# A nanobody against a Prevotellaceae DUF4248 protein

The nanobody covered a surface where helices of a DUF4248 domain-containing protein from Prevotellaceae presented aromatic and aliphatic side chains beside an acidic loop.

Target: MNVTKQHFVERRVMSKQELAHLYCPHSRSKGHAARDEFMDWVKRCTPLYVKLQELGYKPSLHSFTPKMVDYIFYYLGEPDGVGI

Starting nanobody: QVQLVESGGGVVQPGRSLRLSCAASGSVLRIIRMGWYRQAPGKQRELVASISSGGGSTNYADSVKGRFTISRDNSKNTMYLQMNSLKPEDTAVYYCYARLLVIDSSGDLLPADYWGQGTQVTVSS

Predicted structure:
Amino acid sequence: MNVTKQHFVERRVMSKQELAHLYCPHSRSKGHAARDEFMDWVKRCTPLYVKLQELGYKPSLHSFTPKMVDYIFYYLGEPDGVGI
Amino acid sequence: QVQLVESGGGVVQPGRSLRLSCAASGSVLRIIRMGWYRQAPGKQRELVASISSGGGSTNYADSVKGRFTISRDNSKNTMYLQMNSLKPEDTAVYYCYARLLVIDSSGDLLPADYWGQGTQVTVSS
Repeated sequence: MNVTKQHFVERRVMSKQELAHLYCPHSRSKGHAARDEFMDWVKRCTPLYVKLQELGYKPSLHSFTPKMVDYIFYYLGEPDGVGI
Repeated sequence: QVQLVESGGGVVQPGRSLRLSCAASGSVLRIIRMGWYRQAPGKQRELVASISSGGGSTNYADSVKGRFTISRDNSKNTMYLQMNSLKPEDTAVYYCYARLLVIDSSGDLLPADYWGQGTQVTVSS
């Protein structure tokens, strides 16, 4: 167990797929089903989606910048704990 | 409407234990963070313990480390604070706090902060 402090998922470039697996780990199939569910959450959280678009998000992107990830964690809550 | 309901406060002797509960009710999609704050007479409200949505990140005030344990039961949207080895200095009103992701009437997801009404804990001999 690699806990020296209370750690959270680090902000880095993250793909839609990576985030979907963190937020929707119980989606019944791998691939775009979990991604579609995650993106539905993002779009339904209007203040988050507007902010992502202001930061340059477009539907064709496969990944989010670290700043976008920071906003995702702020609005949806950080994913389940890392290193515990 | 989302509400936080606290229970478990009371009057106890030093060295005894209490368990506080806080249940969230209403249209809650996801618990972002929950915690307990306390306020003694003449003092500022202070964080006692907090826990993240997945339970993997906890934070405790130095004065309660090793004596208090925060936990969650996501199936019941309930948070607990187990308070062992209680001291007179733990006397305070304890408030449940939650940051929740809720679904509004239009189907949008919004984070919002909620506070309970508080429950009195009194530790005296």

Numbering is sequential along each chain. All structures and binding outcomes here were computed, and none was measured experimentally.

CDR3 lay along target Trp41 to Pro47 and reached Tyr74 to Leu76, while CDR1 and CDR2 met the backbone around target Glu78. Each round changed the binder in the baseline, the best design up to then.

## Around target Tyr74 and the neighbouring loop

Round 1 combined R99G and G107S in CDR3. Arg99 had hydrogen-bonded to target Tyr74, and the Gly107 backbone to target Arg44. The predicted hold loosened greatly, and no reliable pose emerged. Losing the arginine may have removed both a polar contact and support for the loop, though either change could have contributed.

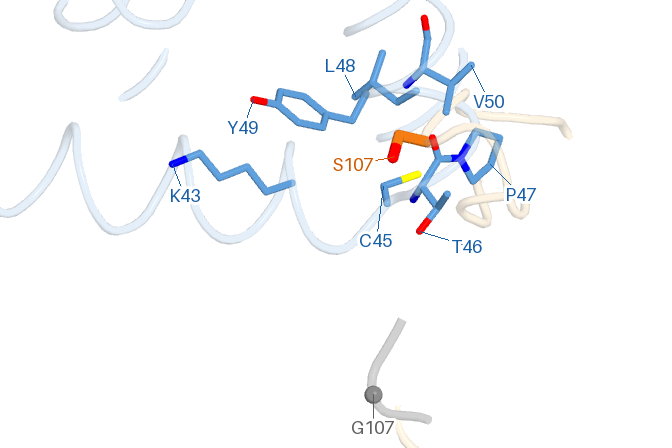
G107S overlaid on the baseline pose near target Cys45, Thr46 and Pro47, with the old side chain gray, the new one orange and target residues blue. Here and below, any dashes link polar atoms that lie close in one sampled model; only those that persist from model to model count as bonds in the text.

Round 2 paired R99E with D108N, altering the hydrogen-bond partners of target Tyr74 and Thr46, respectively. The predicted effect on binding was strongly negative, and the binder could not be placed with confidence. Removal of the positive charge at 99 was the common thread with round 1.

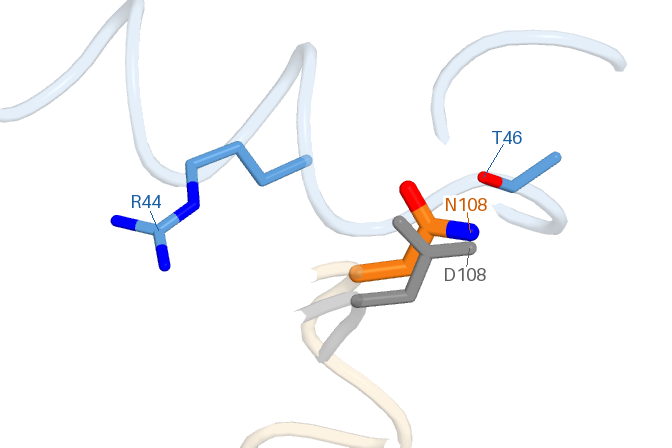
D108N beside target Arg44 and Thr46.

Round 3 tried I32M in CDR1 and G54I in CDR2. Ile32 had rested on target Leu76 and Gly77, while Gly54 grazed target Asp80. The pair likely made a looser binder. Met32 kept both contacts, but the pose moved and Ile54 only brushed target Pro25 and Asp80. A branched side chain may have suited the CDR2 turn less well than glycine.

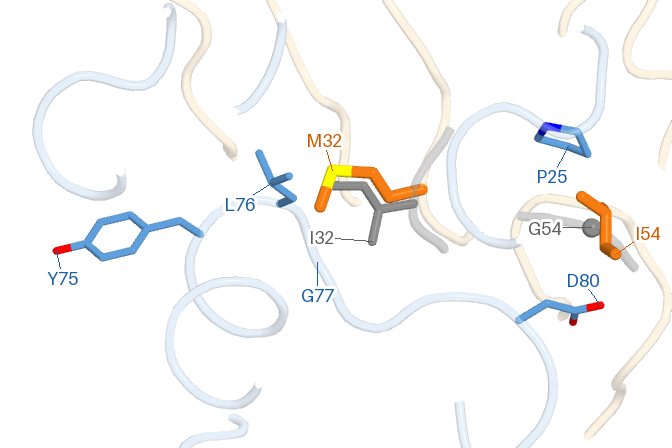
I32M and G54I near target Pro25, Leu76, Gly77 and Asp80, with the old binder overlaid on the new pose.

Round 4 introduced R33G and P111V. Arg33 had no persistent target contact, whereas Pro111 lay against target Tyr75. The predicted outlook for binding was negative, with no dependable pose. Proline restrains the backbone as well as packing against aromatic rings, and valine may have lacked that restraint.

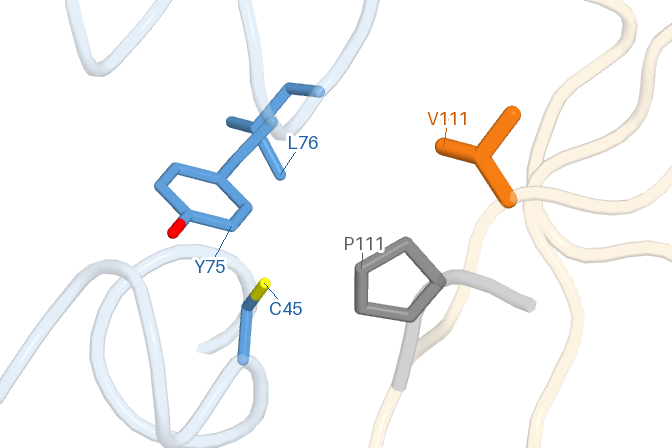
P111V near target Cys45, Tyr75 and Leu76.

## The Trp41 helix and the edges of the site

Round 5 brought L109R and P111Q. Leu109 had packed against target Trp41, Arg44 and Cys45, with a main-chain hydrogen bond to Arg44, and Pro111 against target Tyr75. The variant was predicted to bind far less strongly than the baseline and had no settled pose. Both changes put polar groups at greasy contacts, and arginine probably also faced repulsion from target Arg44.

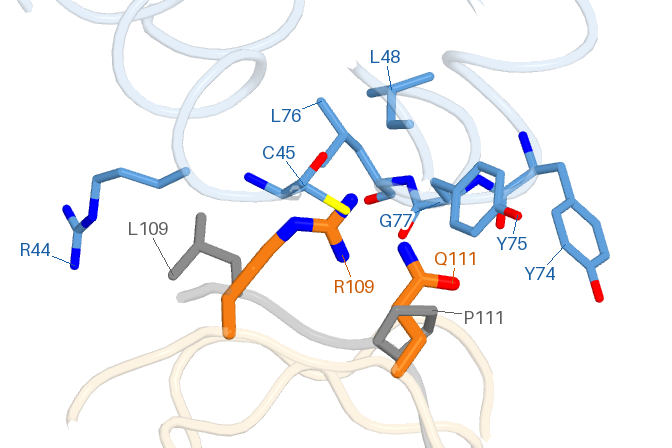
L109R and P111Q overlaid on the baseline pose near target Arg44, Cys45 and Tyr75.

Round 6 made I32S, shortening the side chain on target Leu76 and Gly77, and N59V, at a position without steady contact. Computationally, this binder bound comparably to the baseline, which was retained. Ser32 touched only Gly77, and Val59 stayed clear. The pose shifted, and binder Ser52, Ser53 and Gly55 gained hydrogen bonds to target Asp80, perhaps offsetting the lost packing.

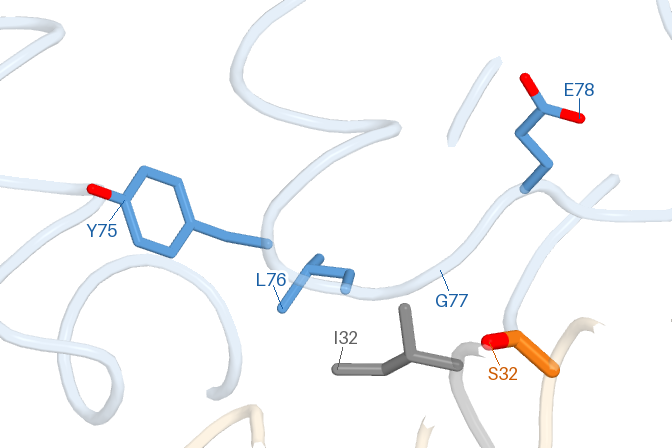
I32S beside target Leu76 and Gly77.

Round 7 combined G107S and D108S, where the old residues hydrogen-bonded to target Arg44 and Thr46, respectively. The modelled hold loosened. Both bonds survived, so the contacts did not explain the loss. Because Ser107 allowed a pose here, R99G became the likelier cause of the collapse in round 1.

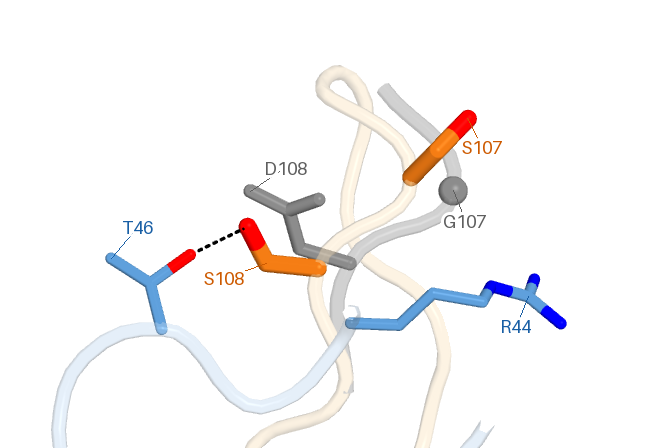
G107S and D108S beside target Arg44 and Thr46.

Round 8 paired M34S with D108R. Met34 had no regular contact with the target, and Asp108 hydrogen-bonded to target Thr46. The predicted effect was positive, and this variant became the baseline. Ser34 made no steady contact either, and Arg108 merely skimmed target Arg44 and Thr46. The hydrogen bond was evidently dispensable, but the contacts neither accounted for the gain nor showed which change supplied it.

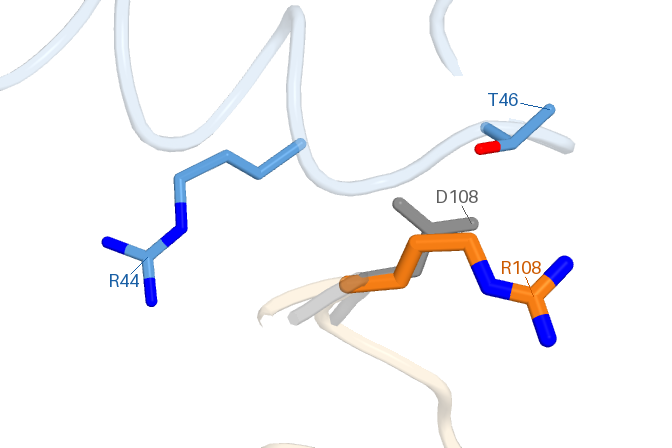
D108R beside target Arg44 and Thr46.

## CDR2 and its partners across the interface

Round 9 tried I32T and G54L. Ile32 had contacted target Leu76 and Gly77, and Gly54 lightly touched target Glu78 and Asp80. Together they likely weakened binding. Thr32 kept only Leu76, while Leu54 pressed against Asp80. A hydrocarbon beside a carboxylate is a poor match, and round 3 had also fared worse with bulk at 54.

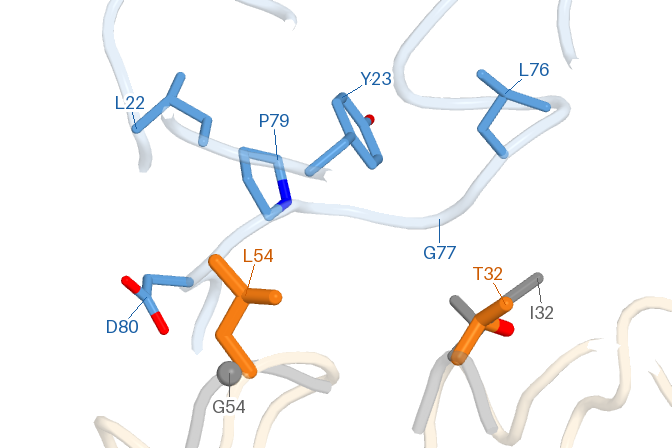
I32T and G54L near target Leu76, Gly77 and Asp80, with the old binder overlaid on the new pose.

Round 10 introduced S52T and L109Q. Ser52 lacked a steady contact, while Leu109 sat on target Trp41, Arg44 and Cys45. The computed outlook was strongly negative, and no convincing pose formed. As in round 5, a polar side chain at 109 probably suited this patch badly.

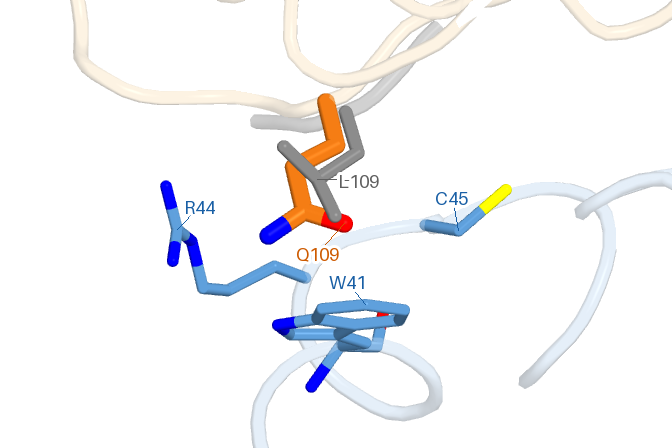
L109Q overlaid on the baseline pose near target Trp41, Arg44 and Cys45.

Round 11 brought S53R and L101I. Ser53 had touched target Gly77 and hydrogen-bonded to the Glu78 backbone, and Leu101 lay on target Leu76. The variant was predicted to bind much less strongly, and its placement was uncertain. Arginine may have been too large for so close an approach, although altered branching at 101 could also have mattered.

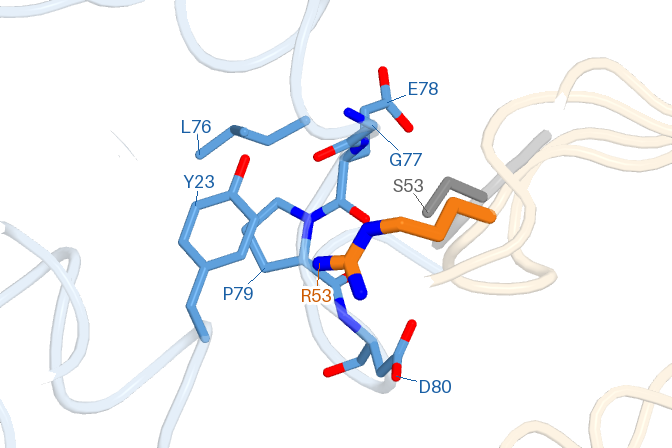
S53R overlaid on the baseline pose near target Gly77, Glu78 and Asp80.

Round 12 combined G54D, at the glycine skirting target Glu78 and Asp80, with P111S, at the proline on target Tyr75. Computationally, this binder compared very unfavorably with the baseline and found no reliable pose. Aspartate would have approached two like charges, while serine gave up the proline ring, so either could have been responsible.

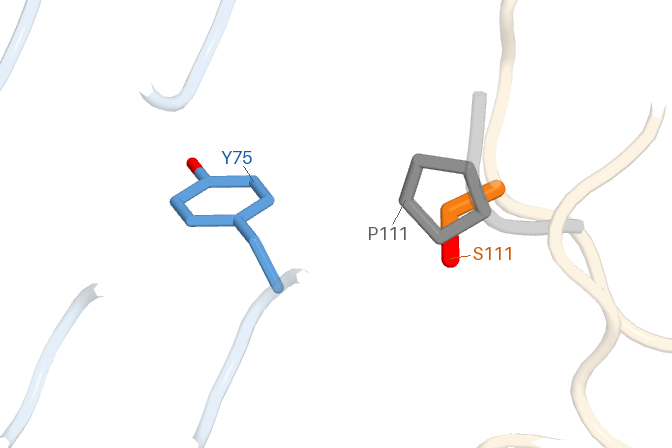
P111S overlaid on the baseline pose beside target Tyr75.

## CDR3 and CDR1 around target Trp41

Round 13 made R99K and L109I. Arg99 by then only grazed target Tyr74, and Leu109 still contacted target Trp41, Arg44 and Cys45. The predicted hold was essentially unchanged, so the baseline stayed. Despite a shifted pose, Ile109 kept that packing and the main-chain bond to Arg44. Lys99 had no steady contact, suggesting that a long, positive side chain mattered more there than a bond to Tyr74.

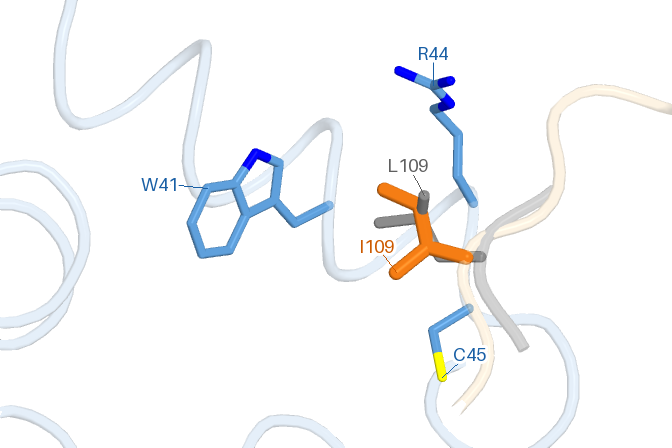
L109I against target Trp41, Arg44 and Cys45.

Round 14 paired L29D with L109V. Both leucines had touched target Trp41, with Leu109 also reaching Arg44 and Cys45. The predicted effect was strongly negative, leaving no trustworthy pose. Placing a carboxylate against the indole while shortening another of its partners may have stripped away too much hydrophobic contact.

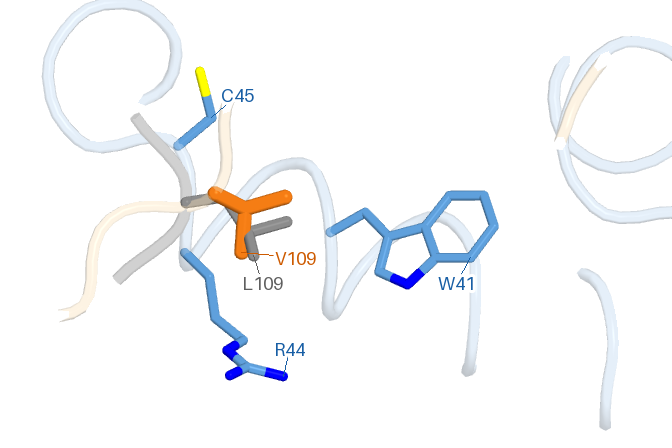
L109V near target Trp41, Arg44 and Cys45.

Round 15 combined G55S with L109V. Gly55 had no lasting contact, and Leu109 occupied the target's Trp41, Arg44 and Cys45 patch. The pair likely made a tighter binder and was carried forward as the baseline. Ser55 made no steady contact, while Val109 left Trp41 but kept the other packing and the main-chain bond. The pose shifted, bringing binder Leu101 onto Trp41 and easing Pro111 away from target Tyr75. This repacking may have helped, though neither change was tested alone. The tolerance of valine pointed to L29D as the main problem in round 14.

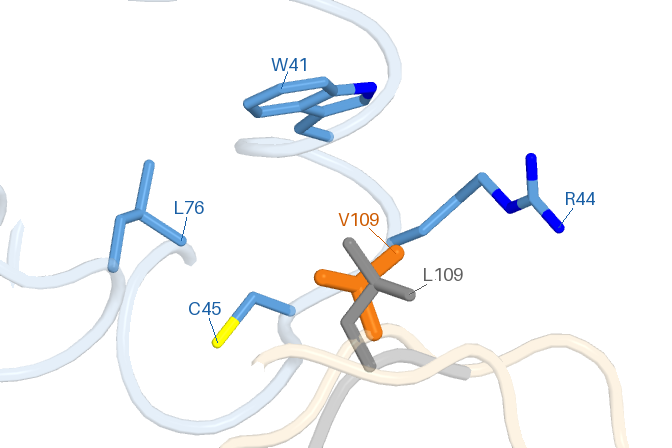
L109V near target Trp41, Arg44, Cys45 and Leu76.

Round 16 tried G107W and P111I. The Gly107 backbone had bonded to target Arg44, and Pro111 now only brushed target Tyr75. The predicted outlook was strongly negative, with no well-defined pose. Tryptophan may have crowded the loop, and every variant lacking Pro111 had lost its pose, consistent with a role in shaping CDR3.

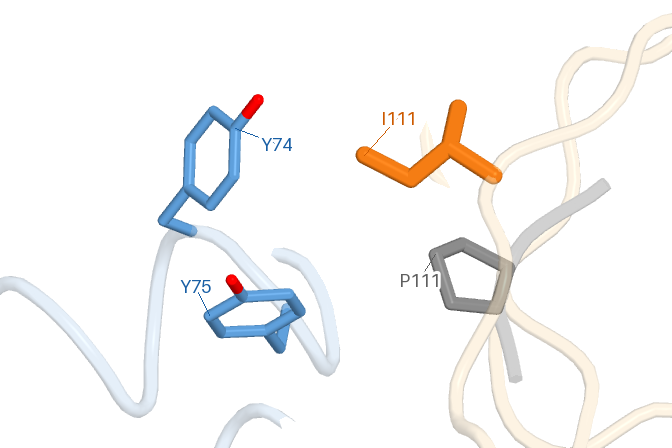
P111I overlaid on the baseline pose near target Tyr74 and Tyr75.

Round 17 introduced L29I, at the leucine on target Trp41, and S52T, at a serine without steady contact. The variant was predicted to bind about as strongly as the baseline and was not adopted. Ile29 kept Trp41, binder Leu101 lost it, and Thr52 stayed clear. A hydrophobic substitute at 29 seemed acceptable, and the tolerance of Thr52 implicated L109Q in round 10.

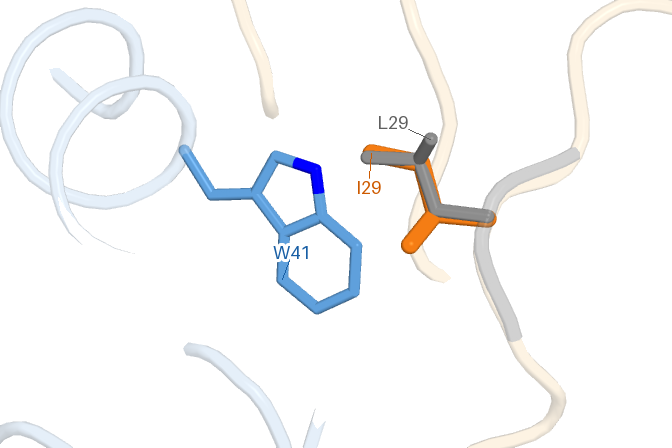
L29I against target Trp41.

## What the target wants from a binder

The best design came from round 15. It carried M34S, G55S, D108R and L109V and was predicted to bind far better than the start, with moderate confidence in its interface.

Final nanobody: QVQLVESGGGVVQPGRSLRLSCAASGSVLRIIRSGWYRQAPGKQRELVASISSGSGSTNYADSVKGRFTISRDNSKNTMYLQMNSLKPEDTAVYYCYARLLVIDSSGRVLPADYWGQGTQVTVSS

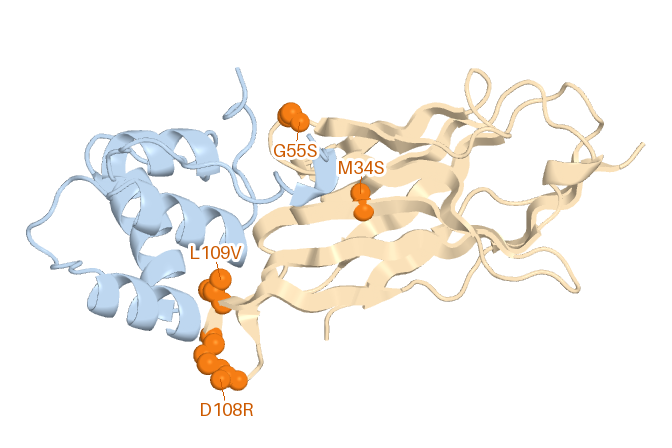
The final complex, with the target pale blue, the binder pale orange and side chains differing from the start as orange spheres.

The predictions favored hydrophobic cover for the target's helices: leucine or isoleucine at binder position 29 on Trp41, and an aliphatic residue at 109 on Arg44 and Cys45. Binder Leu101 bridged target Trp41 and Leu76, Ile32 covered Leu76 and Gly77, and Leu110 rested on Pro47. The backbones of binder residues 107 and 109 hydrogen-bonded to target Arg44.

At the acidic loop, the model favored small residues, with binder Ser53 and Gly54 bonding to the target Glu78 backbone. Binder Arg30, never varied, packed on target Tyr23 and Trp41, bonded to the backbone from Leu76 to Glu78, and formed a salt bridge with Asp80. Framework Arg72 and Asn74 of the binder also engaged Asp80.

Although changes always came in pairs, the predictions favored keeping a positive residue at 99, glycine at 107 and proline at 111. They argued against charge at 29, polar groups at 109, bulk at 53 or 54, and an acid at 54.